# A nanobody against a Canibacter metal transporter

The target was a divalent metal cation (Fe/Co/Zn/Cd) transporter from Canibacter, possibly a single domain of it. The binder was a nanobody of 115 residues. No experiments were involved, so all structures and binding effects described here are computational predictions.

Target sequence: MTSTSPAGAQPSDNELLQQLEAELLQITNIDRVVRVTLFHIDGETLVVGAKVSLPAELEMRQVSAALTVAERRINRLLPAAKHIFVTPDVYFDDTLTASTSTIVTLSYD

Starting nanobody: QVQLQESGGGLVQAGGSLRLSCAASGSISSSGYWTWYRQAPGKQREWVATMYIELLKRYASSVEGRFTLSRDNAKNTVYLQMNSLKPEDTAVYYCNLKDNSNSYWGQGTQVTVSS

Modelled complex:
Amino acid sequence: MTSTSPAGAQPSDNELLQQLEAELLQITNIDRVVRVTLFHIDGETLVVGAKVSLPAELEMRQVSAALTVAERRINRLLPAAKHIFVTPDVYFDDTLTASTSTIVTLSYD
Amino acid sequence: QVQLQESGGGLVQAGGSLRLSCAASGSISSSGYWTWYRQAPGKQREWVATMYIELLKRYASSVEGRFTLSRDNAKNTVYLQMNSLKPEDTAVYYCNLKDNSNSYWGQGTQVTVSS
């Protein structure tokens, strides 16, 4: 097993990240989820970033549509997210066996 | 309009436990999420814990492992289970609900932990 979790992880963190990745993989033209990162800042702000892989031969219109659906799917699972950023990629190194998805808590003081 | 009522505070010896409740009256959208803050005399309000959804809960490092959030959707109530209490946990605890652009606050409940 190659699962990794940051220090201070909650029991449900892996389940949430797996749900987010599974939702993204259901989207037409997304063939891999590179990572999903959630930032929680001082109890006030939730920000989500996702990097996804798509086939290189897609037209920009198709990439844009897939990323828009991805943002909508993430917002449905996390309605409190203030900002959602989805970044496309056309390369994915599938020799990695550990997820890089994570949830980061940032606090002042 | 939403109104919040905290309860469950009190006096407890160090090492003891309390469960705080925050009950909401009125309608809450699916975007609503719950935060507990606390404020000791003479100090700034401190973030304690947030529940965005059942699967996404976050805790301040000072309480992680000791405090646990839960909710009862049928009662529109969130709970803060506080275990292994320390004198440093002494404060007025405030419940906050953020729902779209609105932010609602309870009046607070006093928690006092004696040594």
């Amino acid at each position: 097993m190659t699962s990794t979790s940051p220090a201070g992880a909650q029991p449900s963190d892996n389940e949430l990240l797996q749900q987010l990745e599974a939702e993204l993989l259901q989207i037409t033209n997304i063939d891999r989820v590179v990572r999903v990162t959630l930032f929680h800042i001082d109890g006030e702000t939730l920000v989500v970033g996702a990097k996804v892989s798509l086939p290189a031969e897609l037209e920009m219109r198709q990439v844009s549509a897939a990323l828009t659906v991805a943002e909508r799917r993430i917002n449905r699972l996390l309605p409190a997210a203030k900002h959602i950023f989805v970044t496309p990629d056309v390369y994915f190194d599938d020799t990695l066996t550990a997820s890089t998805s994570t949830i980061v808590t940032l606090s002042y003081d | 309009q939403v109104q919040l009522q905290e309860s469950g505070g009190g006096l407890v010896q160090a090492g003891g436990s309390l469960r705080l409740s925050c009950a909401a009256s009125g309608s809450i959208s699916s975007s609503g999420y719950w935060t507990w803050y606390r404020q000791a005399p003479g100090k700034q309000r401190e973030w304690v814990a947030t529940m965005y959804i059942e699967l996404l809960k976050r805790y301040a490092s000072s309480v992680e492992g000791r405090f646990t959030l839960s909710r009862d959707n049928a009662k529109n109530t969130v709970y803060l289970q506080m275990n292994s209490l320390k004198p440093e946990d002494t404060a007025v605890y405030y419940c906050n609900l953020k729902d779209n652009s609105n932010s609602y606050w309870g009046q607070g409940t006093q928690v006092t932990v004696s040594s």

Numbering is sequential along each chain and follows no antibody scheme. The target's site included an N-terminal loop and helix (G8 to Q19), a hairpin (L38 to L46), a helix end and loop (L77 to A80), and a strand bearing I103 and T105. Each step mutated the reference, meaning the best design so far, which was initially the starting nanobody.

## 1. R58F

With R58F in CDR2, the modelled interface deteriorated sharply. The arginine had formed a salt bridge with target D13, hydrogen-bonded to target T105, and lain against target H40 and I103. Phenylalanine offers a nonpolar surface but neither polar interaction, which may explain why the variant could not be placed reliably on the target.

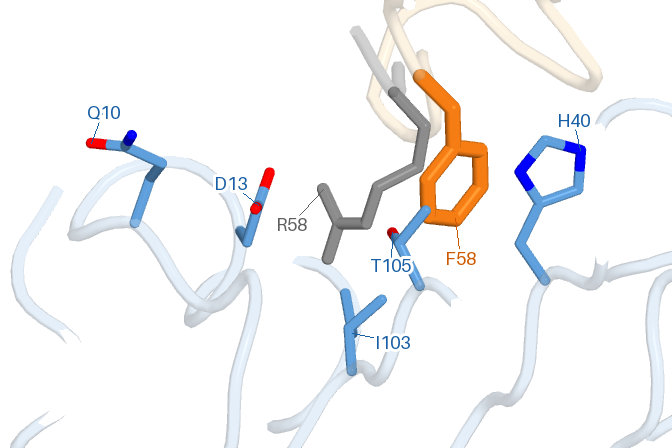
R58F near target Q10, D13, H40, I103 and T105, with the old side chain gray, the new one orange and target residues blue. Throughout, dashed lines are the polar contacts of just the one model drawn; the description keeps to bonds found in a majority of the models.

## 2. Y33F/I53T

The modelled interface improved with Y33F in CDR1 and I53T in CDR2. Y33 had hydrogen-bonded to the backbone of target E44 and rested on target A80. F33 gave up the bond but packed against both residues. The smaller, polar T53 only grazed target L77 and L78, whereas isoleucine had packed against L78. Binder K98, in CDR3, added packing to its salt bridge with target E44.

A closer fit around that glutamate may have outweighed the losses, although neither mutation was tested alone. Both entered the reference.

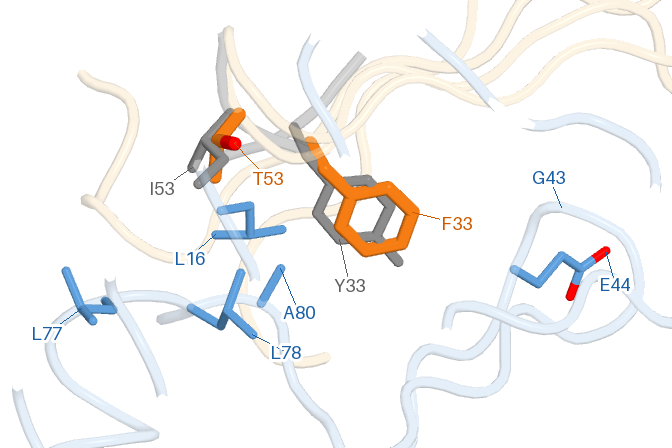
Y33F/I53T with target L16, G43, E44, L77, L78 and A80.

## 3. F33A/R58Y

Combining F33A with R58Y made the modelled interface deteriorate severely, leaving no dependable binding geometry. Alanine removed the ring that had covered target E44 and A80, while tyrosine removed the charge that had paired with target D13. Either loss could have contributed.

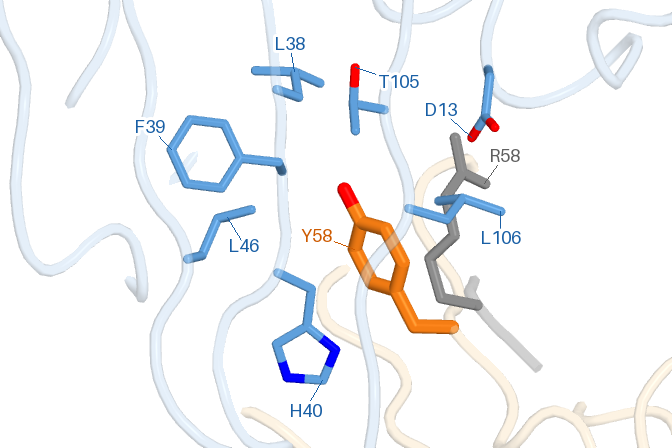
R58Y with target D13, L38, F39, H40, L46, T105 and L106.

## 4. T35I

T35I, in CDR1, improved the modelled interface. Threonine had scarcely reached target G43, whereas the larger isoleucine packed against target E44. Binder W47 and Y52 gained hydrogen bonds to the backbone of target G43 and T45, respectively, while binder R58 lost its bond to target T105.

Even a charged residue such as glutamate has methylene groups that a hydrophobic neighbour can cover. Filling this space probably seated the hairpin more snugly. The reference now carried Y33F/T35I/I53T.

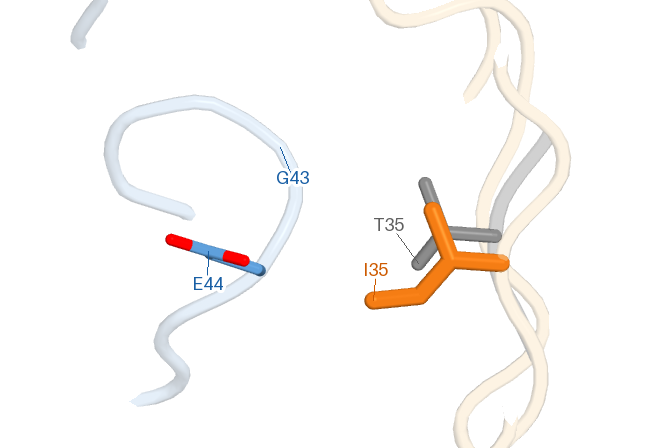
T35I with target G43 and E44.

## 5. E54L/K57L

The CDR2 pair E54L/K57L left the modelled interface essentially unchanged. Before and after, position 54 only brushed target S12 and position 57 only brushed target Q10. Neither charge had been in a salt bridge with the target, and neither leucine found a surface to cover. The reference was retained.

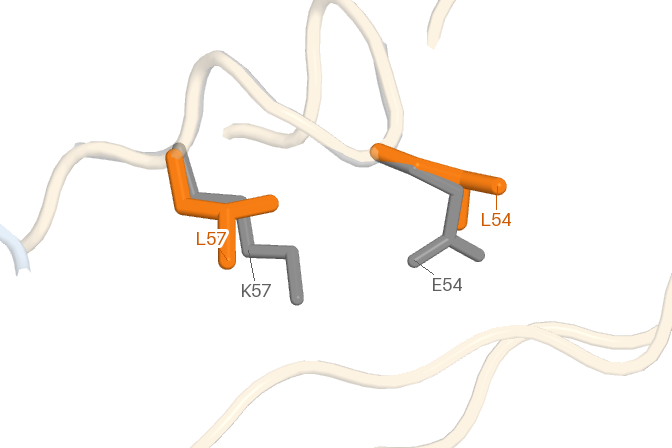
E54L/K57L, with no target residue near enough to be drawn.

## 6. K57L

On its own, K57L caused the modelled interface to deteriorate sharply. Leucine, like lysine, made only marginal contact with target Q10. The losses lay elsewhere: binder W47 lost its bond to the target G43 backbone, and binder E64 and K98 stopped packing against target G8 and E44, respectively. The local contacts do not explain so large an effect, especially as the same mutation was tolerated alongside E54L.

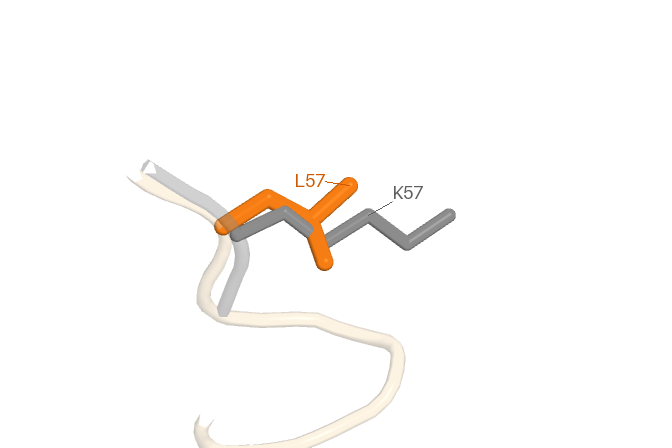
K57L, with no target residue within drawing range.

## 7. S30T/Y52F

The modelled interface deteriorated under S30T/Y52F. Position 30, in CDR1, remained at the fringe of target P79. In CDR2, Y52 had hydrogen-bonded to target H40 and the T45 backbone while packing against H40 and L46. F52 kept that packing and added target G43, E44 and A80, but made neither bond.

Binder W47 and T50 gained packing on the hairpin, but W47 lost its backbone bond, and binder L56 and Y59 lost their packing on target I103 and Q10, respectively. The missing hydroxyl is the likelier cause, though it was not isolated. Broader packing evidently did not make up for the losses.

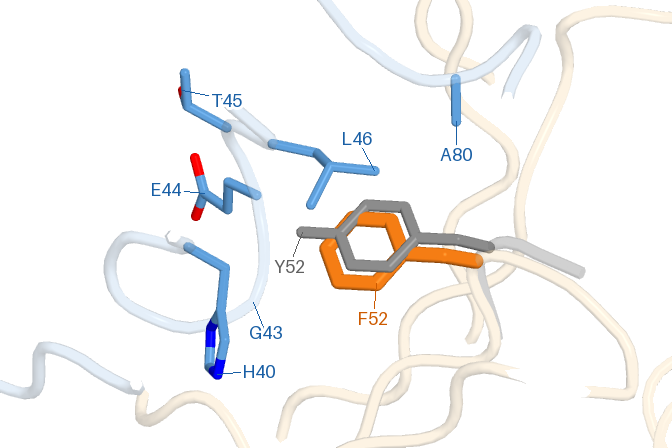
Y52F with target H40, G43, E44, T45, L46 and A80.

## 8. E54L

E54L alone made no appreciable difference to the modelled interface. Leucine skimmed target S12 just as glutamate had. Tolerance of such different side chains suggests that this position contributed little to recognition. The mutation was not kept.

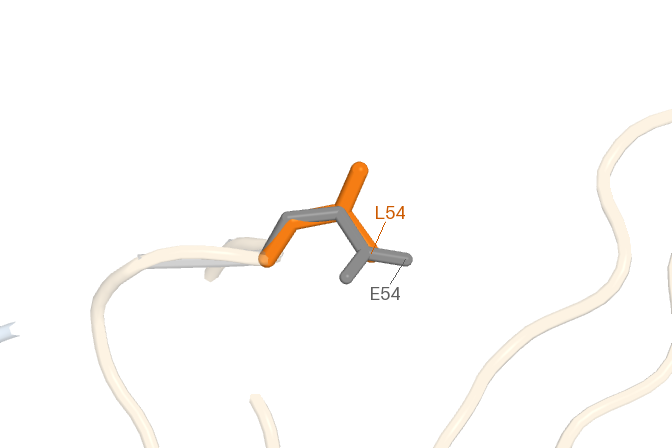
E54L, with no target residue close enough to appear.

## 9. R58Y

When R58Y was made alone, the modelled interface deteriorated. Tyrosine stayed against target H40 and reached target Y108, but lost the salt bridge to D13 and the packing on I103. Binder S31 gained contact with target P79, while binder Y59 and E64 lost packing on the target's N-terminal loop. As with phenylalanine, a neutral ring appeared to be a poor substitute for a long cation facing an aspartate.

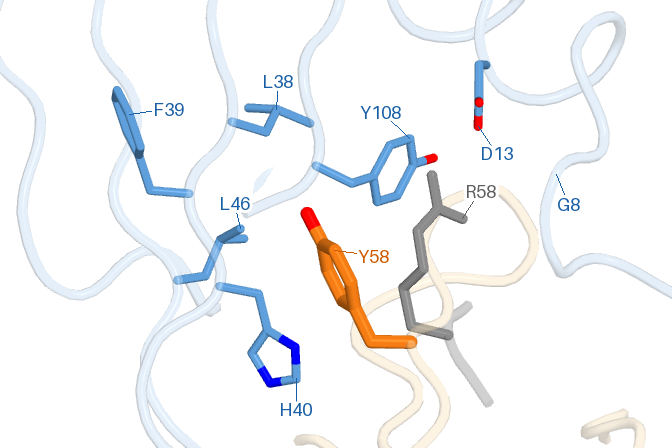
R58Y with target G8, D13, L38, F39, H40, L46 and Y108.

## 10. S30P/K57L

After S30P/K57L, the modelled interface was about the same. Proline remained at the edge of target P79, and leucine lightly touched target G8 as well as Q10. K57L had now been tolerated in two pairs despite its large penalty alone, a discrepancy these slight contacts cannot explain. Neither mutation was adopted.

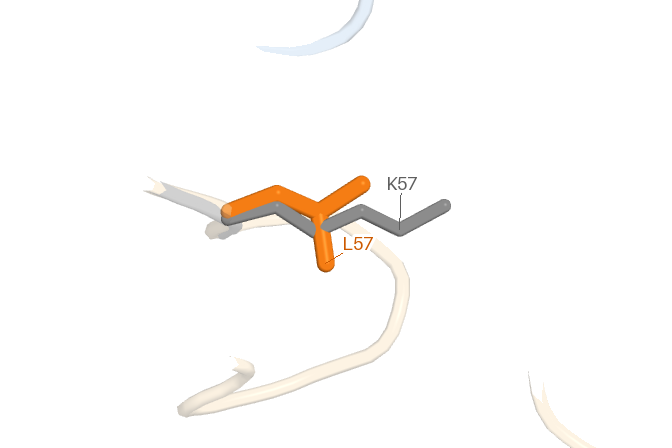
K57L, with no target residue lying close enough to be shown.

## 11. S30P/S103D

The modelled interface held steady with S30P/S103D. Proline again only grazed target P79. Binder position 103, in CDR3, had no persistent contact with the target as either serine or aspartate, so the added charge had no evident partner. The reference stood.

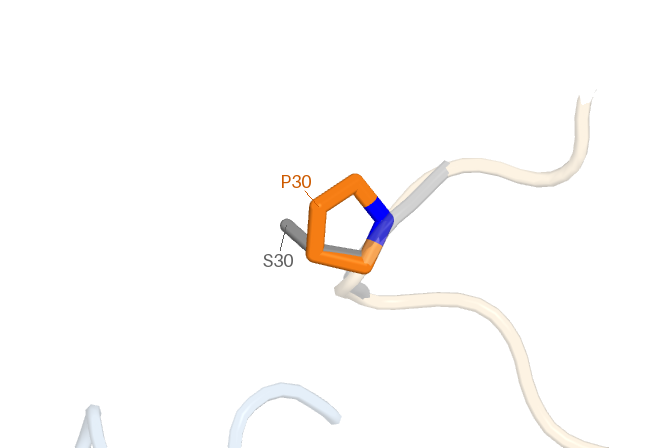
S30P, with no target residue near enough for display.

## 12. S30V

S30V produced no clear change in the modelled interface. Valine packed against target P79, which serine had hardly reached. Its branched hydrocarbon suits a proline ring, but a small contact at the rim apparently added too little to matter, and it was not carried forward.

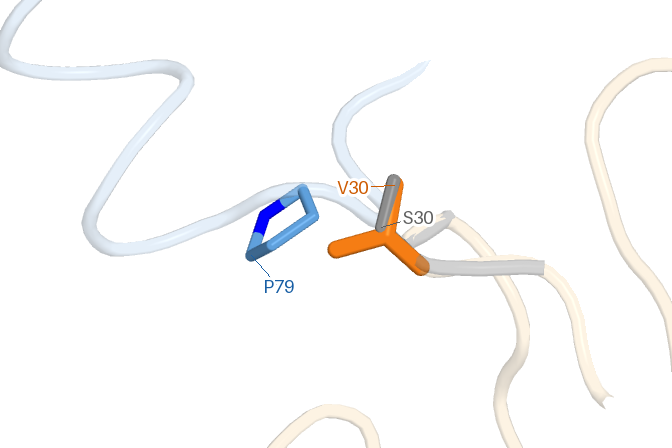
S30V with target P79.

## 13. Y52M/R58K

With Y52M/R58K, the modelled interface deteriorated drastically, and no reliable pose emerged. Methionine lacks the ring and hydroxyl with which Y52 had engaged the target's hairpin. Lysine keeps the charge that had paired with target D13, but is shorter than arginine and lacks its flat guanidinium group. Because both changed together, this step did not show whether lysine alone would serve.

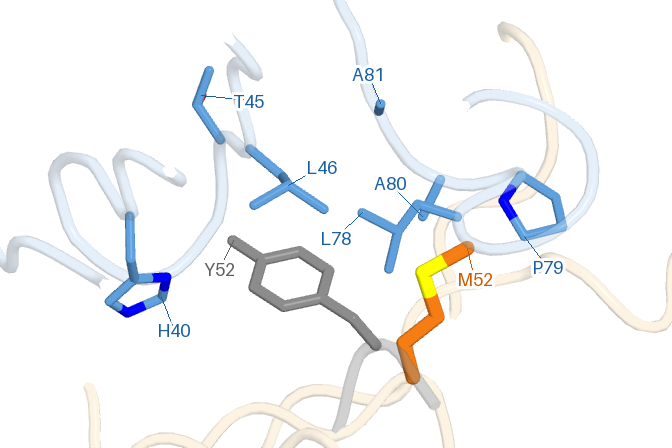
Y52M, laid onto the earlier design's pose, with target H40, T45, L46, L78, P79, A80 and A81.

## 14. F33P

The modelled interface deteriorated with F33P. Phenylalanine had packed against target E44 and A80, and proline barely reached either. New contact between binder S31 and target P79 did not compensate. Proline was probably too compact to span the two target segments, and it may also have constrained the CDR1 backbone.

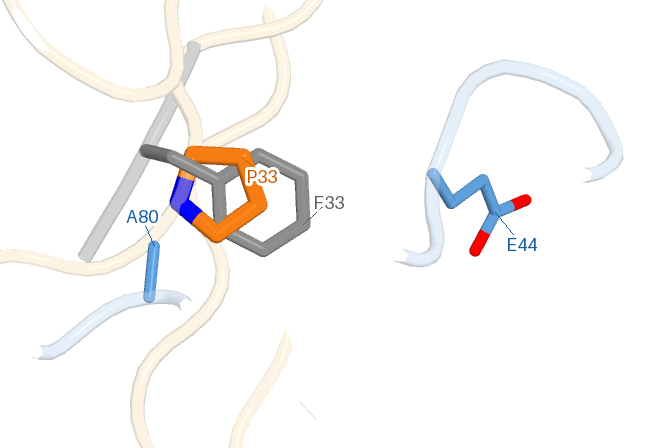
F33P with target E44 and A80.

## 15. R58Q

A large deterioration of the modelled interface followed R58Q. Glutamine packed against target H40 and T105 and hydrogen-bonded to T105, but lost the D13 salt bridge and the I103 contact. Binder S31 gained packing on target P79, while binder L55 lost its hold on target S12 and binder W47 its bond to target G43.

All three single replacements of R58 removed the positive charge, and all did harm. Pairing with target D13 therefore seemed more valuable than bonding to T105, which the reference itself had given up in step 4.

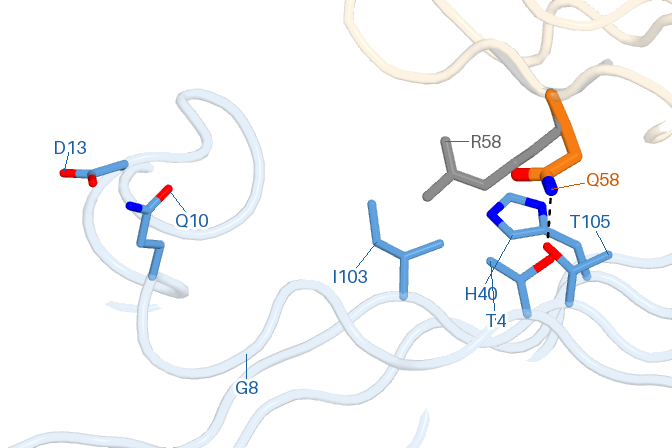
R58Q with target T4, G8, Q10, D13, H40, I103 and T105.

## 16. Y52K/Y59R

Y52K/Y59R, both in CDR2, made the modelled interface deteriorate so far that the nanobody had no trustworthy placement. Y52 had packed and hydrogen-bonded at the hairpin, and Y59 had rested against target Q10. Two flexible cations replaced two rings, and lysine may have been poorly suited to the nonpolar surroundings of target L46. Their separate effects remained unknown.

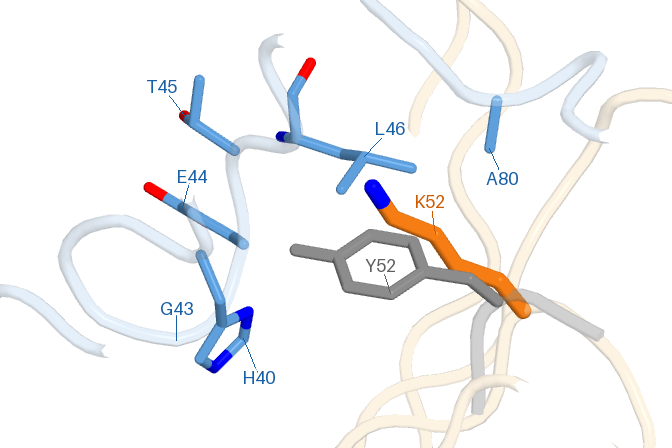
Y52K, overlaid on the earlier design's pose, with target H40, G43, E44, T45, L46 and A80.

## 17. F33W

F33W led the modelled interface to deteriorate steeply. Tryptophan kept the contact with target A80 but lost that with target E44. Binder K98 also stopped packing against E44, binder Y52 lost its bond to the target T45 backbone, and binder E64 left target G8. Gains by binder S31, Y37 and R58 did not offset this.

The larger ring probably disturbed the fit around the hairpin. Together with proline, it suggested a narrow size preference at position 33.

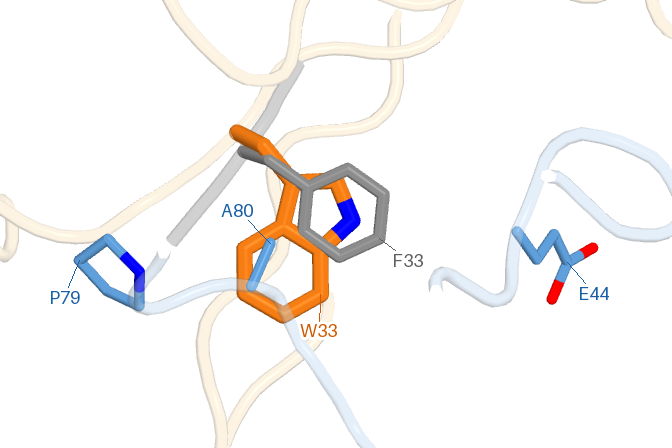
F33W with target E44, P79 and A80.

## 18. L55R

On introducing L55R in CDR2, the modelled interface deteriorated. Leucine had packed against S12, E15 and L16 on the target's helix. Arginine kept the backbone hydrogen bond to S12 and formed a salt bridge with E15, but lost that packing. Binder L56 and R58 also withdrew from target I103, and binder E64 from target G8, although binder S31 gained target P79. The new ion pair, probably exposed to water, seemed worth less than the nonpolar fit it displaced.

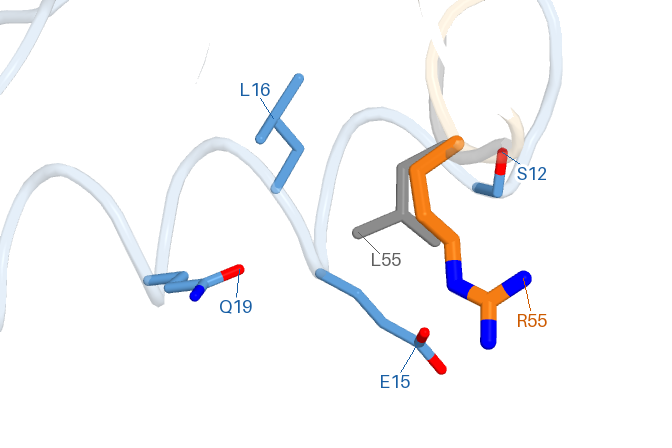
L55R with target S12, E15, L16 and Q19.

## 19. L55H

The modelled interface deteriorated greatly with L55H. Histidine only brushed target D13 and L16, losing both leucine's packing and the backbone bond to target S12. Binder Y59 and E64 also lost their contacts with the target's N-terminal loop. Both replacements thus pointed to a preference for an aliphatic side chain against this helix.

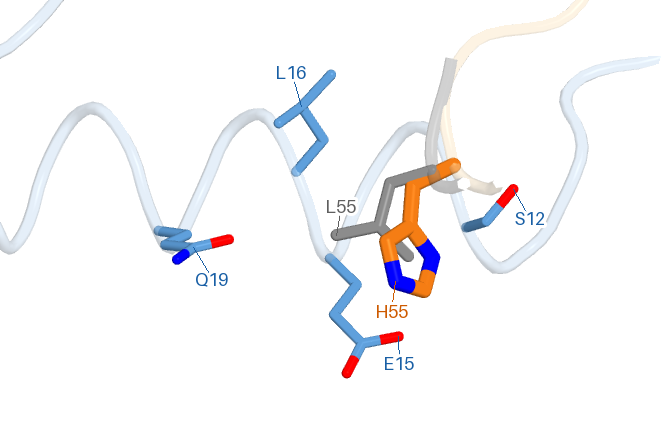
L55H with target S12, E15, L16 and Q19.

## What the target favors

The best design was the reference from step 4, carrying Y33F/T35I/I53T. Its interface was predicted with confidence and was much improved over the starting model.

Final nanobody: QVQLQESGGGLVQAGGSLRLSCAASGSISSSGFWIWYRQAPGKQREWVATMYTELLKRYASSVEGRFTLSRDNAKNTVYLQMNSLKPEDTAVYYCNLKDNSNSYWGQGTQVTVSS

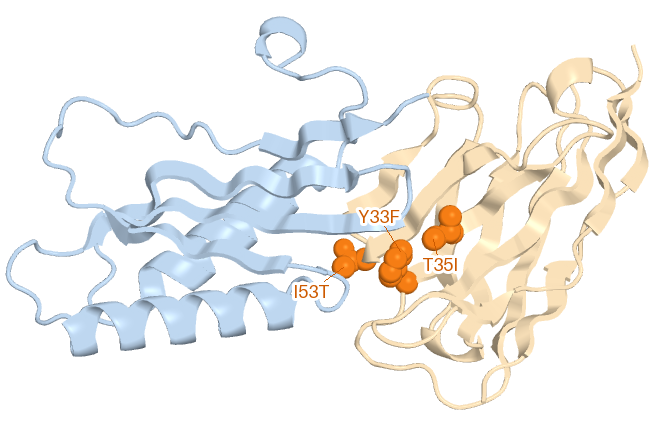
The final complex, with the target pale blue, the binder pale orange and the side chains that differ from the start as orange spheres.

At the hairpin, the predictions favor close packing combined with specific polar bonds. Binder F33 and I35 packed against target E44, while binder Y37 hydrogen-bonded to it and binder K98 supplied a salt bridge. Position 33 appears to need a ring of about phenylalanine's size, and position 35 a branched hydrophobe. Tyrosine is favored at position 52, where it bonded to target H40 and the T45 backbone, although its replacements were tested only in pairs. Binder W47 and T50 bonded to the target G43 backbone.

Along the helix, the predictions favor leucine at position 55 and arginine at position 58, paired with target D13. Binder L56, never varied, covered the hydrophobic patch of target L16, L38, L46 and I103, while binder Y59 and E64 held the target's N-terminal loop.

Mutations at binder positions 30, 54 and 103 offered no predicted gain, and leucine at 57 was inconsistent. The models argue against neutralizing R58, putting proline or tryptophan at position 33, or trading the packing of L55 for a polar or charged side chain.